A protein surface made of β-strands and loops poses a mixed chemical problem. Backbone groups need hydrogen-bond partners, oily side chains need cover, and any charge that loses its water needs compensation. The site here, on a bacterial DUF35 domain-containing protein, presented all three to a 91-residue minibinder. The structures and binding effects below may be believable, but all were computed and none was measured.

Target sequence: MSYFRAIDPFPLESADQNKLHEFYEYLAADRLVTSCCRHCRRLSWPPRGFCPECVSDEFEWVDLPHEGTVHGFSVQDTGVPAGFQAPLCFAIVKVGGLRIFGPILGADPATLRVGSTVQFSPIRVADDSKGSARHLLAFRPGASAT

Starting binder: GEYDFLKIIADYLSEKYGVRFYIKDPNDQLIFIGFVALFLGIPVEELINFMKKNNILEKVKNLLKEILKSKDPAYDYEFIKELSEILDEYQ

The predicted pose of the binder on its target:
Amino acid sequence: MSYFRAIDPFPLESADQNKLHEFYEYLAADRLVTSCCRHCRRLSWPPRGFCPECVSDEFEWVDLPHEGTVHGFSVQDTGVPAGFQAPLCFAIVKVGGLRIFGPILGADPATLRVGSTVQFSPIRVADDSKGSARHLLAFRPGASAT
Amino acid sequence: GEYDFLKIIADYLSEKYGVRFYIKDPNDQLIFIGFVALFLGIPVEELINFMKKNNILEKVKNLLKEILKSKDPAYDYEFIKELSEILDEYQ
Repeated sequence: MSYFRAIDPFPLESADQNKLHEFYEYLAADRLVTSCCRHCRRLSWPPRGFCPECVSDEFEWVDLPHEGTVHGFSVQDTGVPAGFQAPLCFAIVKVGGLRIFGPILGADPATLRVGSTVQFSPIRVADDSKGSARHLLAFRPGASAT
Repeated sequence: GEYDFLKIIADYLSEKYGVRFYIKDPNDQLIFIGFVALFLGIPVEELINFMKKNNILEKVKNLLKEILKSKDPAYDYEFIKELSEILDEYQ
């Protein structure tokens, strides 16, 4: 539970428990989306079922750019969870003016820096308890500028 | 400085859990520390006791509440609200 929250802003739950479950369907389709208020047109991260400004519950899904820039990051040198390999990089990635937390997979910590370019690259993880495929939000280094 | 308490927490995590942080914005740093602590599975009580021992628990609580009041749509309000509620259970 806590592990998924740290990596996954919306823990995988069944569709009947979370109106925003469609976010994971979009991840599986290689789309990075968020909620946009139909009334005031504000974007929110994470996606929300209501607008915090005008309290409208009418929203639409909108695509975000797949490219982002590293706003800040950490390197975990040891003790990473099962399914990940050390060193593991996490970042706040600036995407379309939003701050998105997620892992940067395949990154070399020695070359990663604030301002580095990364690309949205969702990963498939172990199936849920019902045997359905799951995907998590993740990034990979952009085209190498080594 | 005003946000030196964040460095105290970050240094603790670095020494004990082997994580290195590269974040300058104090709001982002606090939020990021919260994510990393959950990722590492650090017991909530361990962090609370550390913050109490160093007299920084109230500073952390106050910063979380400031972030919530900002209503900046770029922040993960559900996560920040959950952190704030957890910490409010401790004095």

In the starting model, binder residues 20 to 22 paired with the target strand running from Phe73 to Val75. The binder's second helix laid Phe32, Phe35 and Phe39 over a patch including target Phe90, Ile92 and Phe101, while a later binder loop approached target Arg99. A script chose the swaps, and each variant was compared with the parent sequence, meaning the best design up to that point.

Here Leu40Asp lowered predicted binding. Binder Leu40, in the second helix, had rested against target Gln76. The aspartate met target Tyr3 instead, and neighboring Leu38 and Phe39 lost contacts with target Arg5 and Ile7. A short, charged side chain was probably a poor substitute for leucine's nonpolar surface, and the swap was dropped.

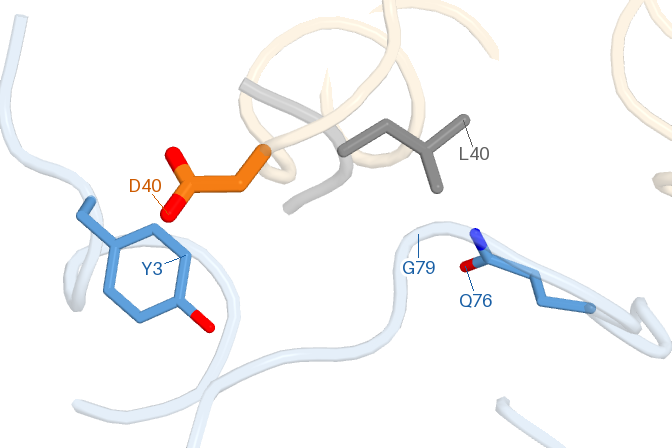
Leu40Asp with target Tyr3, Gln76 and Gly79, showing the old side chain in gray, the new one in orange and target residues in blue. Each close-up shows one of several predicted models, with close polar atoms joined by dashes; the text counts only contacts that most of the models share.

The binder was next changed by Tyr17Leu, and predicted binding suffered. Tyr17, in the first helix, had made a backbone hydrogen bond with target Gln76. With leucine there, the binder could not be placed reliably on the target. The ring may have supported the binder's own fold, but the contacts did not establish a cause.

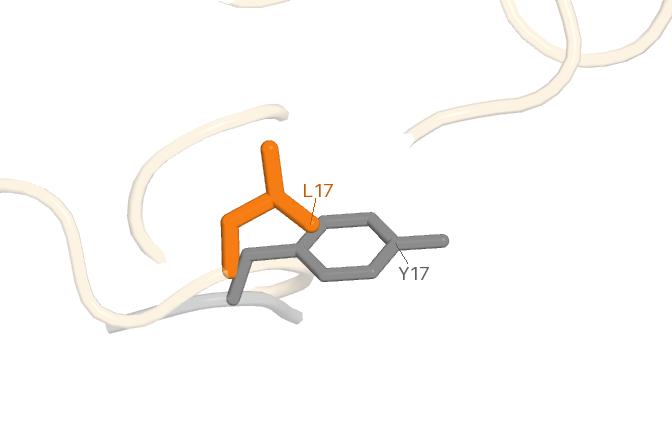
Tyr17Leu, with no target residue near enough to be drawn.

Predicted affinity following Glu82Gln turned out essentially unchanged. Binder Glu82, in the last helix, had only grazed target Arg5, and the neutral glutamine found no lasting partner. This peripheral charge seemed to contribute little, and the parent sequence stayed as it was.

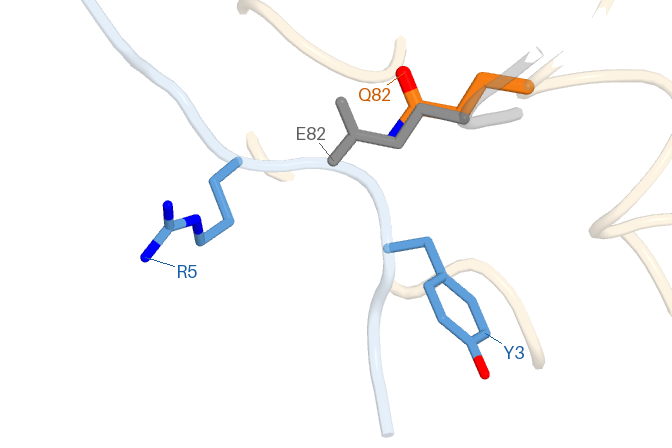
Glu82Gln with target Tyr3 and Arg5.

When Leu40Ile + Lys71Glu + Ala74Val were made together, modelled recognition of the target continued much as before. Ile40 loosened the contact with target Gln76, and Glu71 brought a negative charge near target Glu53. In the same loop as Glu71, Val74 settled against target Arg99, which alanine had only brushed. Gains and losses may have cancelled, or all may have been small. None of the swaps was kept.

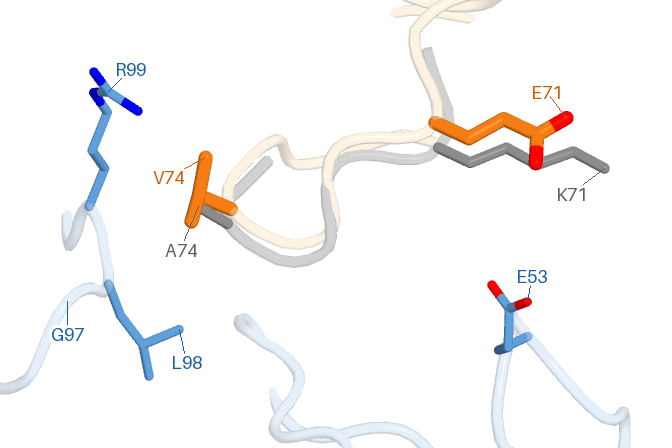
Ala74Val and Lys71Glu with target Glu53, Gly97, Leu98 and Arg99.

What Pro73Ile did, basically, was leave predicted binding as it was. Both side chains leaned on target Arg42 from the binder's loop. Proline's rigid ring was apparently dispensable when another nonpolar group could fill the spot, but with nothing gained, proline stayed.

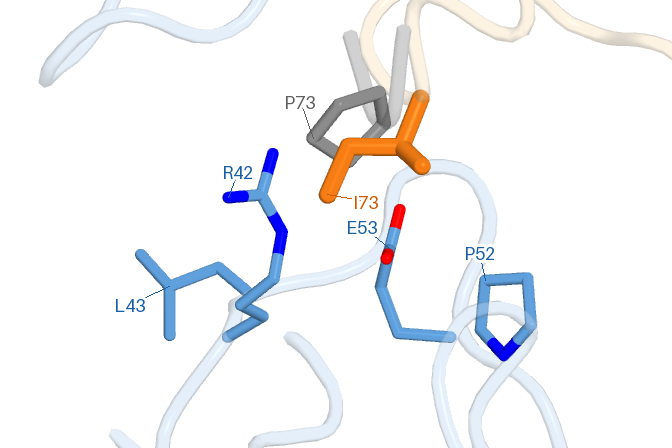
Pro73Ile with target Arg42, Leu43, Pro52 and Glu53.

Here Ala74Ser raised predicted binding. The binder's alanine had hovered near target Trp45, Gly97, Leu98 and Arg99. Serine nestled against Leu98 and engaged Arg99 through both backbone pairing and a further hydrogen bond. Its hydroxyl adds polarity with very little bulk, which likely let the loop lie close to the target strand. This variant became the parent sequence.

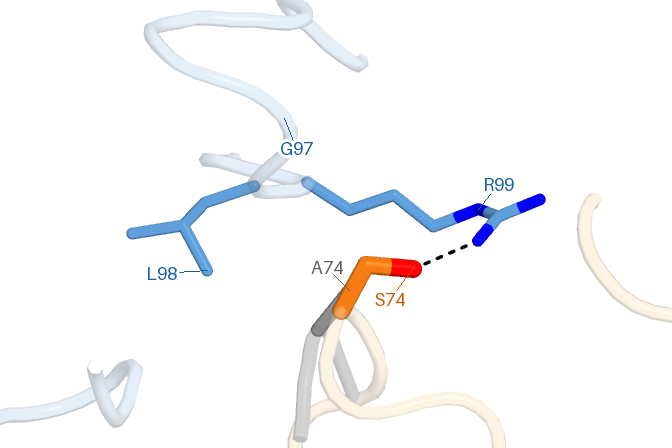
Ala74Ser with target Gly97, Leu98 and Arg99.

The binder was then changed by Arg20Leu + Ser74Leu + Tyr75Leu. What followed for predicted binding was severe impairment, with no dependable bound arrangement. In the parent sequence, Arg20 had formed a salt bridge with target Asp77, while binder Ser74 and Tyr75 held target Arg99. Leucine offers neither a charge nor a hydroxyl, so separate anchors may have weakened at once, though the blame could not be divided.

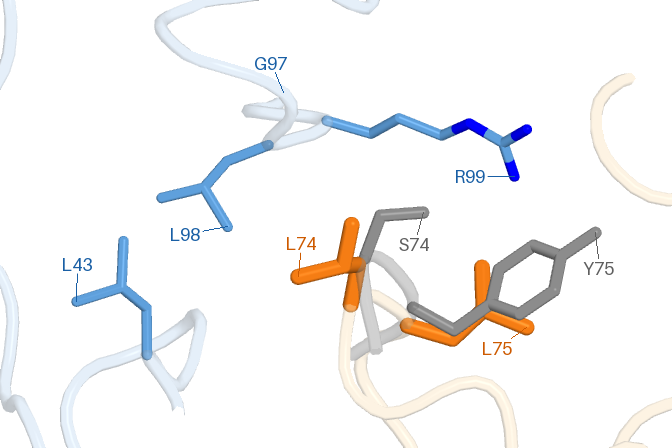
Ser74Leu and Tyr75Leu with target Leu43, Gly97, Leu98 and Arg99.

Computed affinity following Gly18Gln came out about the same. This loop residue, just before the binder's strand, kept its backbone hydrogen bond with target Asp77. A main-chain bond can survive a new side chain if there is room, as there seemed to be here. Glycine was retained.

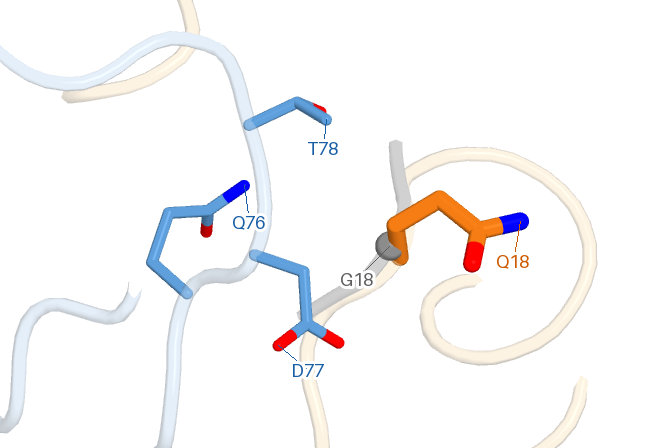
Gly18Gln with target Gln76, Asp77 and Thr78.

With Tyr22Asp + Asp28Arg + Leu40Ala in place, predicted recognition deteriorated sharply, and no trustworthy complex emerged. Binder Tyr22 had both paired with and rested against target Phe73, Asp28 had formed a salt bridge with target Arg99, and Leu40 had covered target Gln76. The swaps removed an aromatic ring, turned a likely attraction into repulsion and shrank a nonpolar contact. Any of these could have mattered.

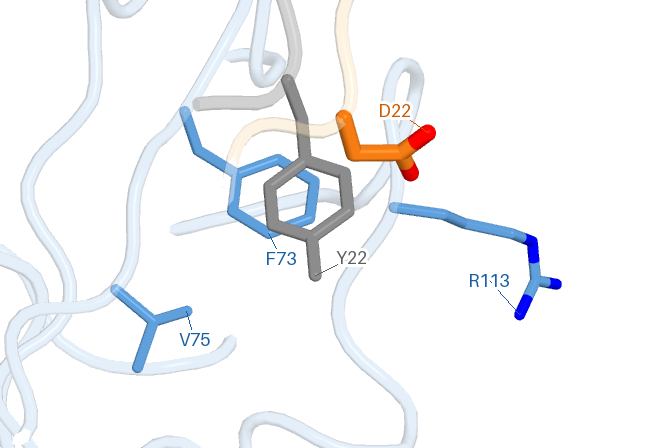
Tyr22Asp with target Phe73, Val75 and Arg113.

What Phe32Met did was boost predicted binding. From the second helix, the phenylalanine had reached target Phe73, Ser74, Phe90, Ala91, Ile92 and Phe101. Methionine kept all but Ser74, while binder Ile31 gained contact with target Ile92 and binder Val19 with target Gln76. A slimmer, flexible side chain may have let the helix seat more comfortably. Met32 joined Ser74 in the parent sequence.

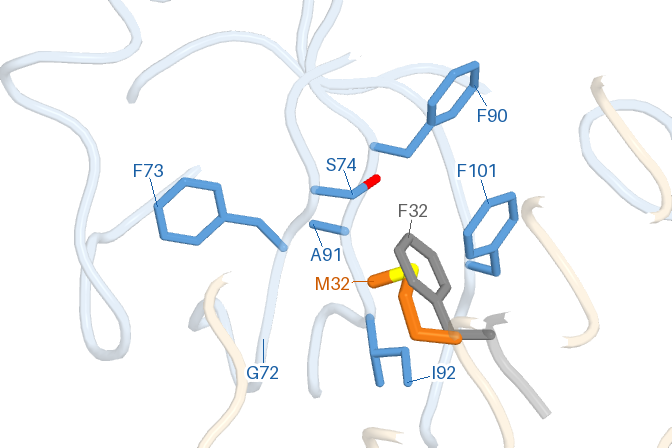
Phe32Met with target Gly72, Phe73, Ser74, Phe90, Ala91, Ile92 and Phe101.

Here Leu38Ala kept predicted binding steady. Binder Leu38, also in the second helix, had lain against target Met1, Ser2, Tyr3 and Arg5, whereas alanine merely skimmed target Ile7. Chain ends are often mobile, which may be why losing contact with this one cost so little. The swap was not adopted.

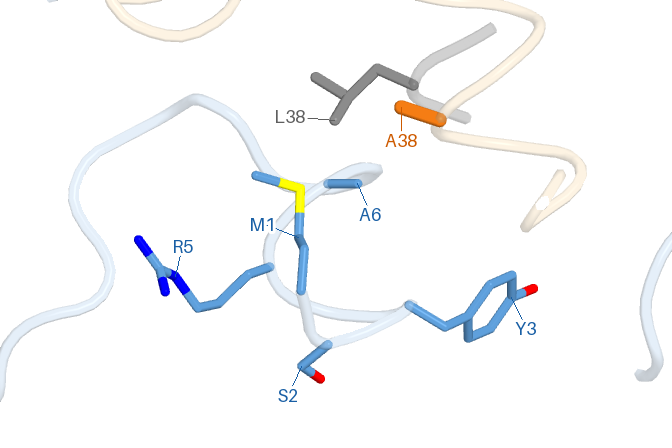
Leu38Ala with target Met1, Ser2, Tyr3, Arg5 and Ala6.

The binder was changed by Met32Gln + Leu38Ala + Asp76Asn, and the predicted result was weaker binding. Gln32 exchanged much of methionine's nonpolar contact for hydrogen bonds to target Ser74 and the backbone of target Phe90. Ala38 touched target Phe4, and loop residue Asn76 met target Pro46, giving up the aspartate's salt bridge with target Arg5. Leu38Ala had been harmless alone, which pointed toward the other swaps or the combination. All were discarded.

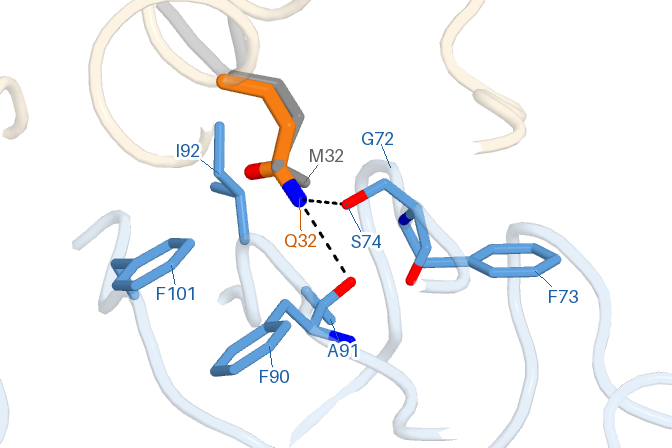
Met32Gln with target Gly72, Phe73, Ser74, Phe90, Ala91, Ile92 and Phe101.

Predicted affinity following Arg20Ile + Ser74Lys + Tyr75Phe turned out far lower. Ile20 preserved the backbone pairing with target Val75 but lost the salt bridge to target Asp77. Lys74 lay against target Gly97 and Leu98 without serine's hydrogen bonds to Arg99, although Phe75 still touched that arginine. As with the earlier leucine swaps, polar anchors had gone from both the strand and the loop, a plausible reason for the drop.

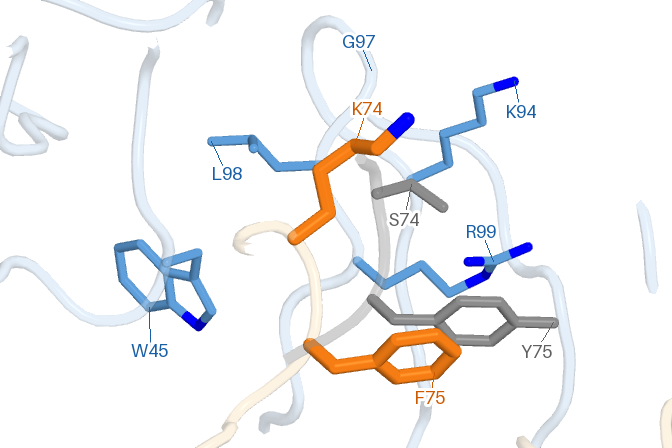
Ser74Lys and Tyr75Phe with target Trp45, Lys94, Gly97, Leu98 and Arg99.

Once Phe21Gln + Ile23Arg + Asp28Glu were introduced, modelled recognition deteriorated greatly. Binder Phe21 and Ile23 had sat snugly against target Ser74 and Gly72, respectively, and their polar replacements made only glancing contact. Glu28 maintained the salt bridge with target Arg99 but left target Ile92. Keeping the charge pair was not enough, perhaps because the close fit along the strand had loosened.

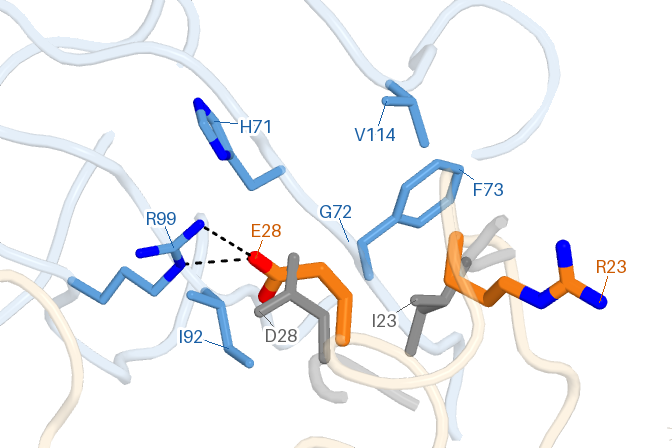
Asp28Glu and Ile23Arg with target His71, Gly72, Phe73, Ile92, Arg99 and Val114.

What Ile23Val + Met32Gln + Phe39Gln did was strengthen predicted binding. Val23 kept the contact with target Gly72. Gln32 again hydrogen-bonded to target Ser74 and the Phe90 backbone, and it lay against target Phe73. Gln39 stayed beside Phe90, trading target Ile7 and Pro81 for Ala6. Since Gln32 had also appeared in a variant that fared worse, its value may have depended on the accompanying swaps, and no single one could take the credit. All three entered the parent sequence.

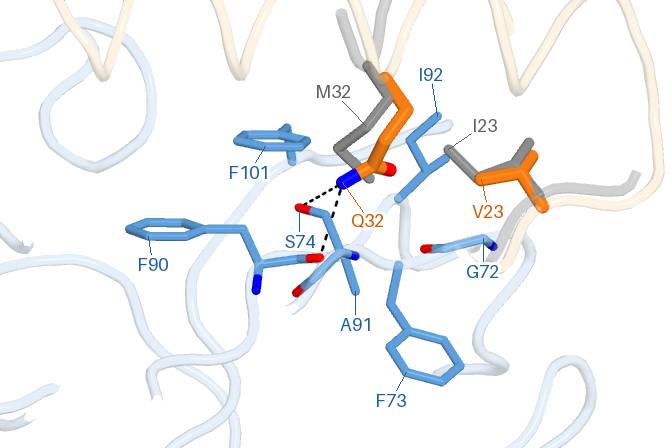
Met32Gln and Ile23Val with target Gly72, Phe73, Ser74, Phe90, Ala91, Ile92 and Phe101.

Here Ser74Asn lowered predicted binding. The binder's asparagine kept the backbone pairing with target Arg99 but lost the additional hydrogen bond, and it leaned on target Gly97 instead of Leu98. Binder Asp72 also lost its salt bridge to Arg99. Polarity alone seemed insufficient, with the larger amide probably unable to reproduce serine's geometry.

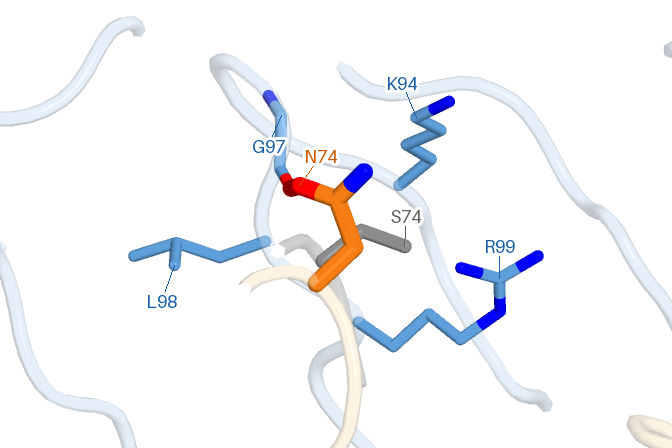
Ser74Asn with target Lys94, Gly97, Leu98 and Arg99.

The binder was changed by Ser74Ala, restoring the starting residue, and the computed effect was impaired binding. Backbone pairing with target Arg99 survived, but the extra hydrogen bond, the contact with target Leu98 and binder Asp72's salt bridge disappeared. Because alanine is serine without its hydroxyl, this was the cleanest evidence that the hydroxyl helped organize the loop. Serine stayed.

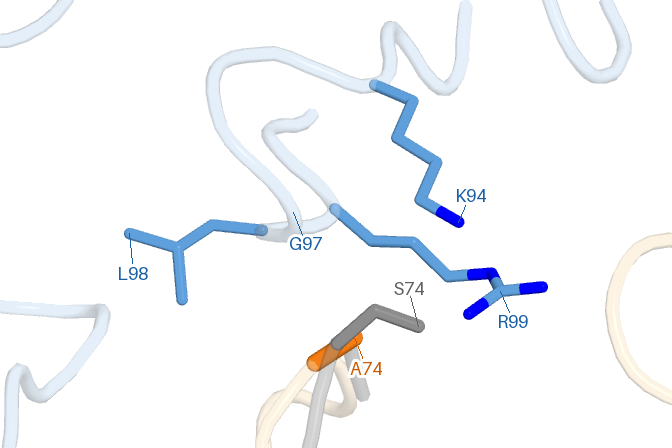
Ser74Ala with target Lys94, Gly97, Leu98 and Arg99.

Predicted affinity following Gln32Thr + Phe35Gln + Asp76Glu proved much lower. The shorter Thr32 lost glutamine's hydrogen bonds and scarcely reached target Ser74 and Ile92. Gln35 still met target Phe101, now without an aromatic ring, and Glu76 found no stable partner where aspartate had made only light contacts. The whole binder shifted, pulling its Ser74 and Tyr75 off target Arg99. A poorer fit at the helix may thus have spread to the loop, though the swaps were not tested separately.

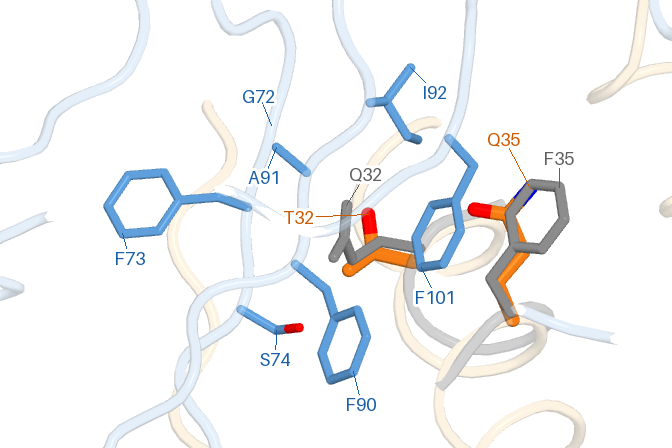
Gln32Thr and Phe35Gln with target Gly72, Phe73, Ser74, Phe90, Ala91, Ile92 and Phe101.

When Ile31Met was made, predicted recognition carried on essentially unaltered. In the second helix, methionine touched target Ile92 more lightly than isoleucine had, and binder Asp28 lost contact with it too. Binder Phe35 moved against Ile92 and Gln32 bonded to its backbone, which may have compensated. The parent sequence was left alone.

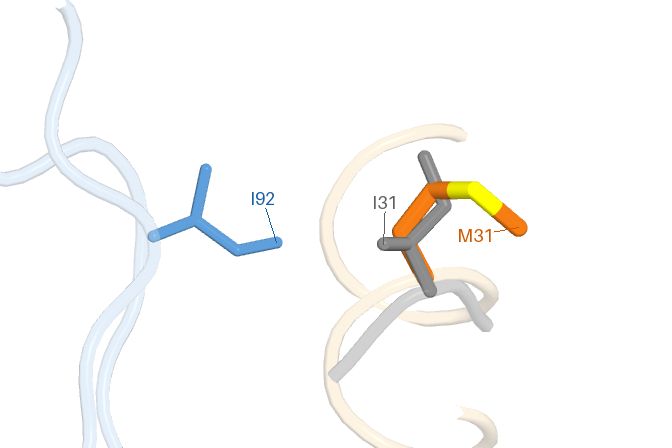
Ile31Met with target Ile92.

The best design overall was therefore the one produced by Ile23Val + Met32Gln + Phe39Gln. Relative to the start it carried Ile23Val + Phe32Gln + Phe39Gln + Ala74Ser, and it was predicted to bind far better, with a confidently modelled interface.

Final binder: GEYDFLKIIADYLSEKYGVRFYVKDPNDQLIQIGFVALQLGIPVEELINFMKKNNILEKVKNLLKEILKSKDPSYDYEFIKELSEILDEYQ

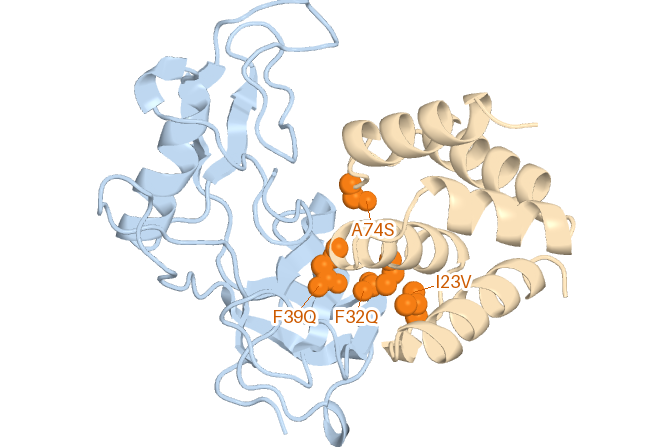
The whole final complex, with the target in pale blue, the binder in pale orange and side chains that differ from the start as orange spheres.

For this target, the predictions favored a binder strand paired with target Phe73 and Val75, with Arg20 reaching target Asp77 and with aromatic or nonpolar side chains at binder positions 21 to 23. On the second helix, they favored Asp28 facing target Arg99, Phe35 against target Phe101 and a nonpolar residue at position 40. Much of that evidence came from combined swaps. Position 32 did better with methionine than phenylalanine, and the best design used a hydrogen-bonding glutamine there, in company with Val23 and Gln39.

The clearest predicted preference was for a small hydroxyl side chain at binder position 74, meeting target Arg99 with Asp72 and Tyr75 alongside. Binder positions 18, 31, 38, 73 and 82 tolerated the single swaps tried. The predictions argued against leucine in place of Tyr17, aspartate at position 40, alanine or asparagine in place of the binder's Ser74, and combinations that stripped away the partners of target Asp77 and Arg99 or replaced the nonpolar contacts along the strand with polar ones.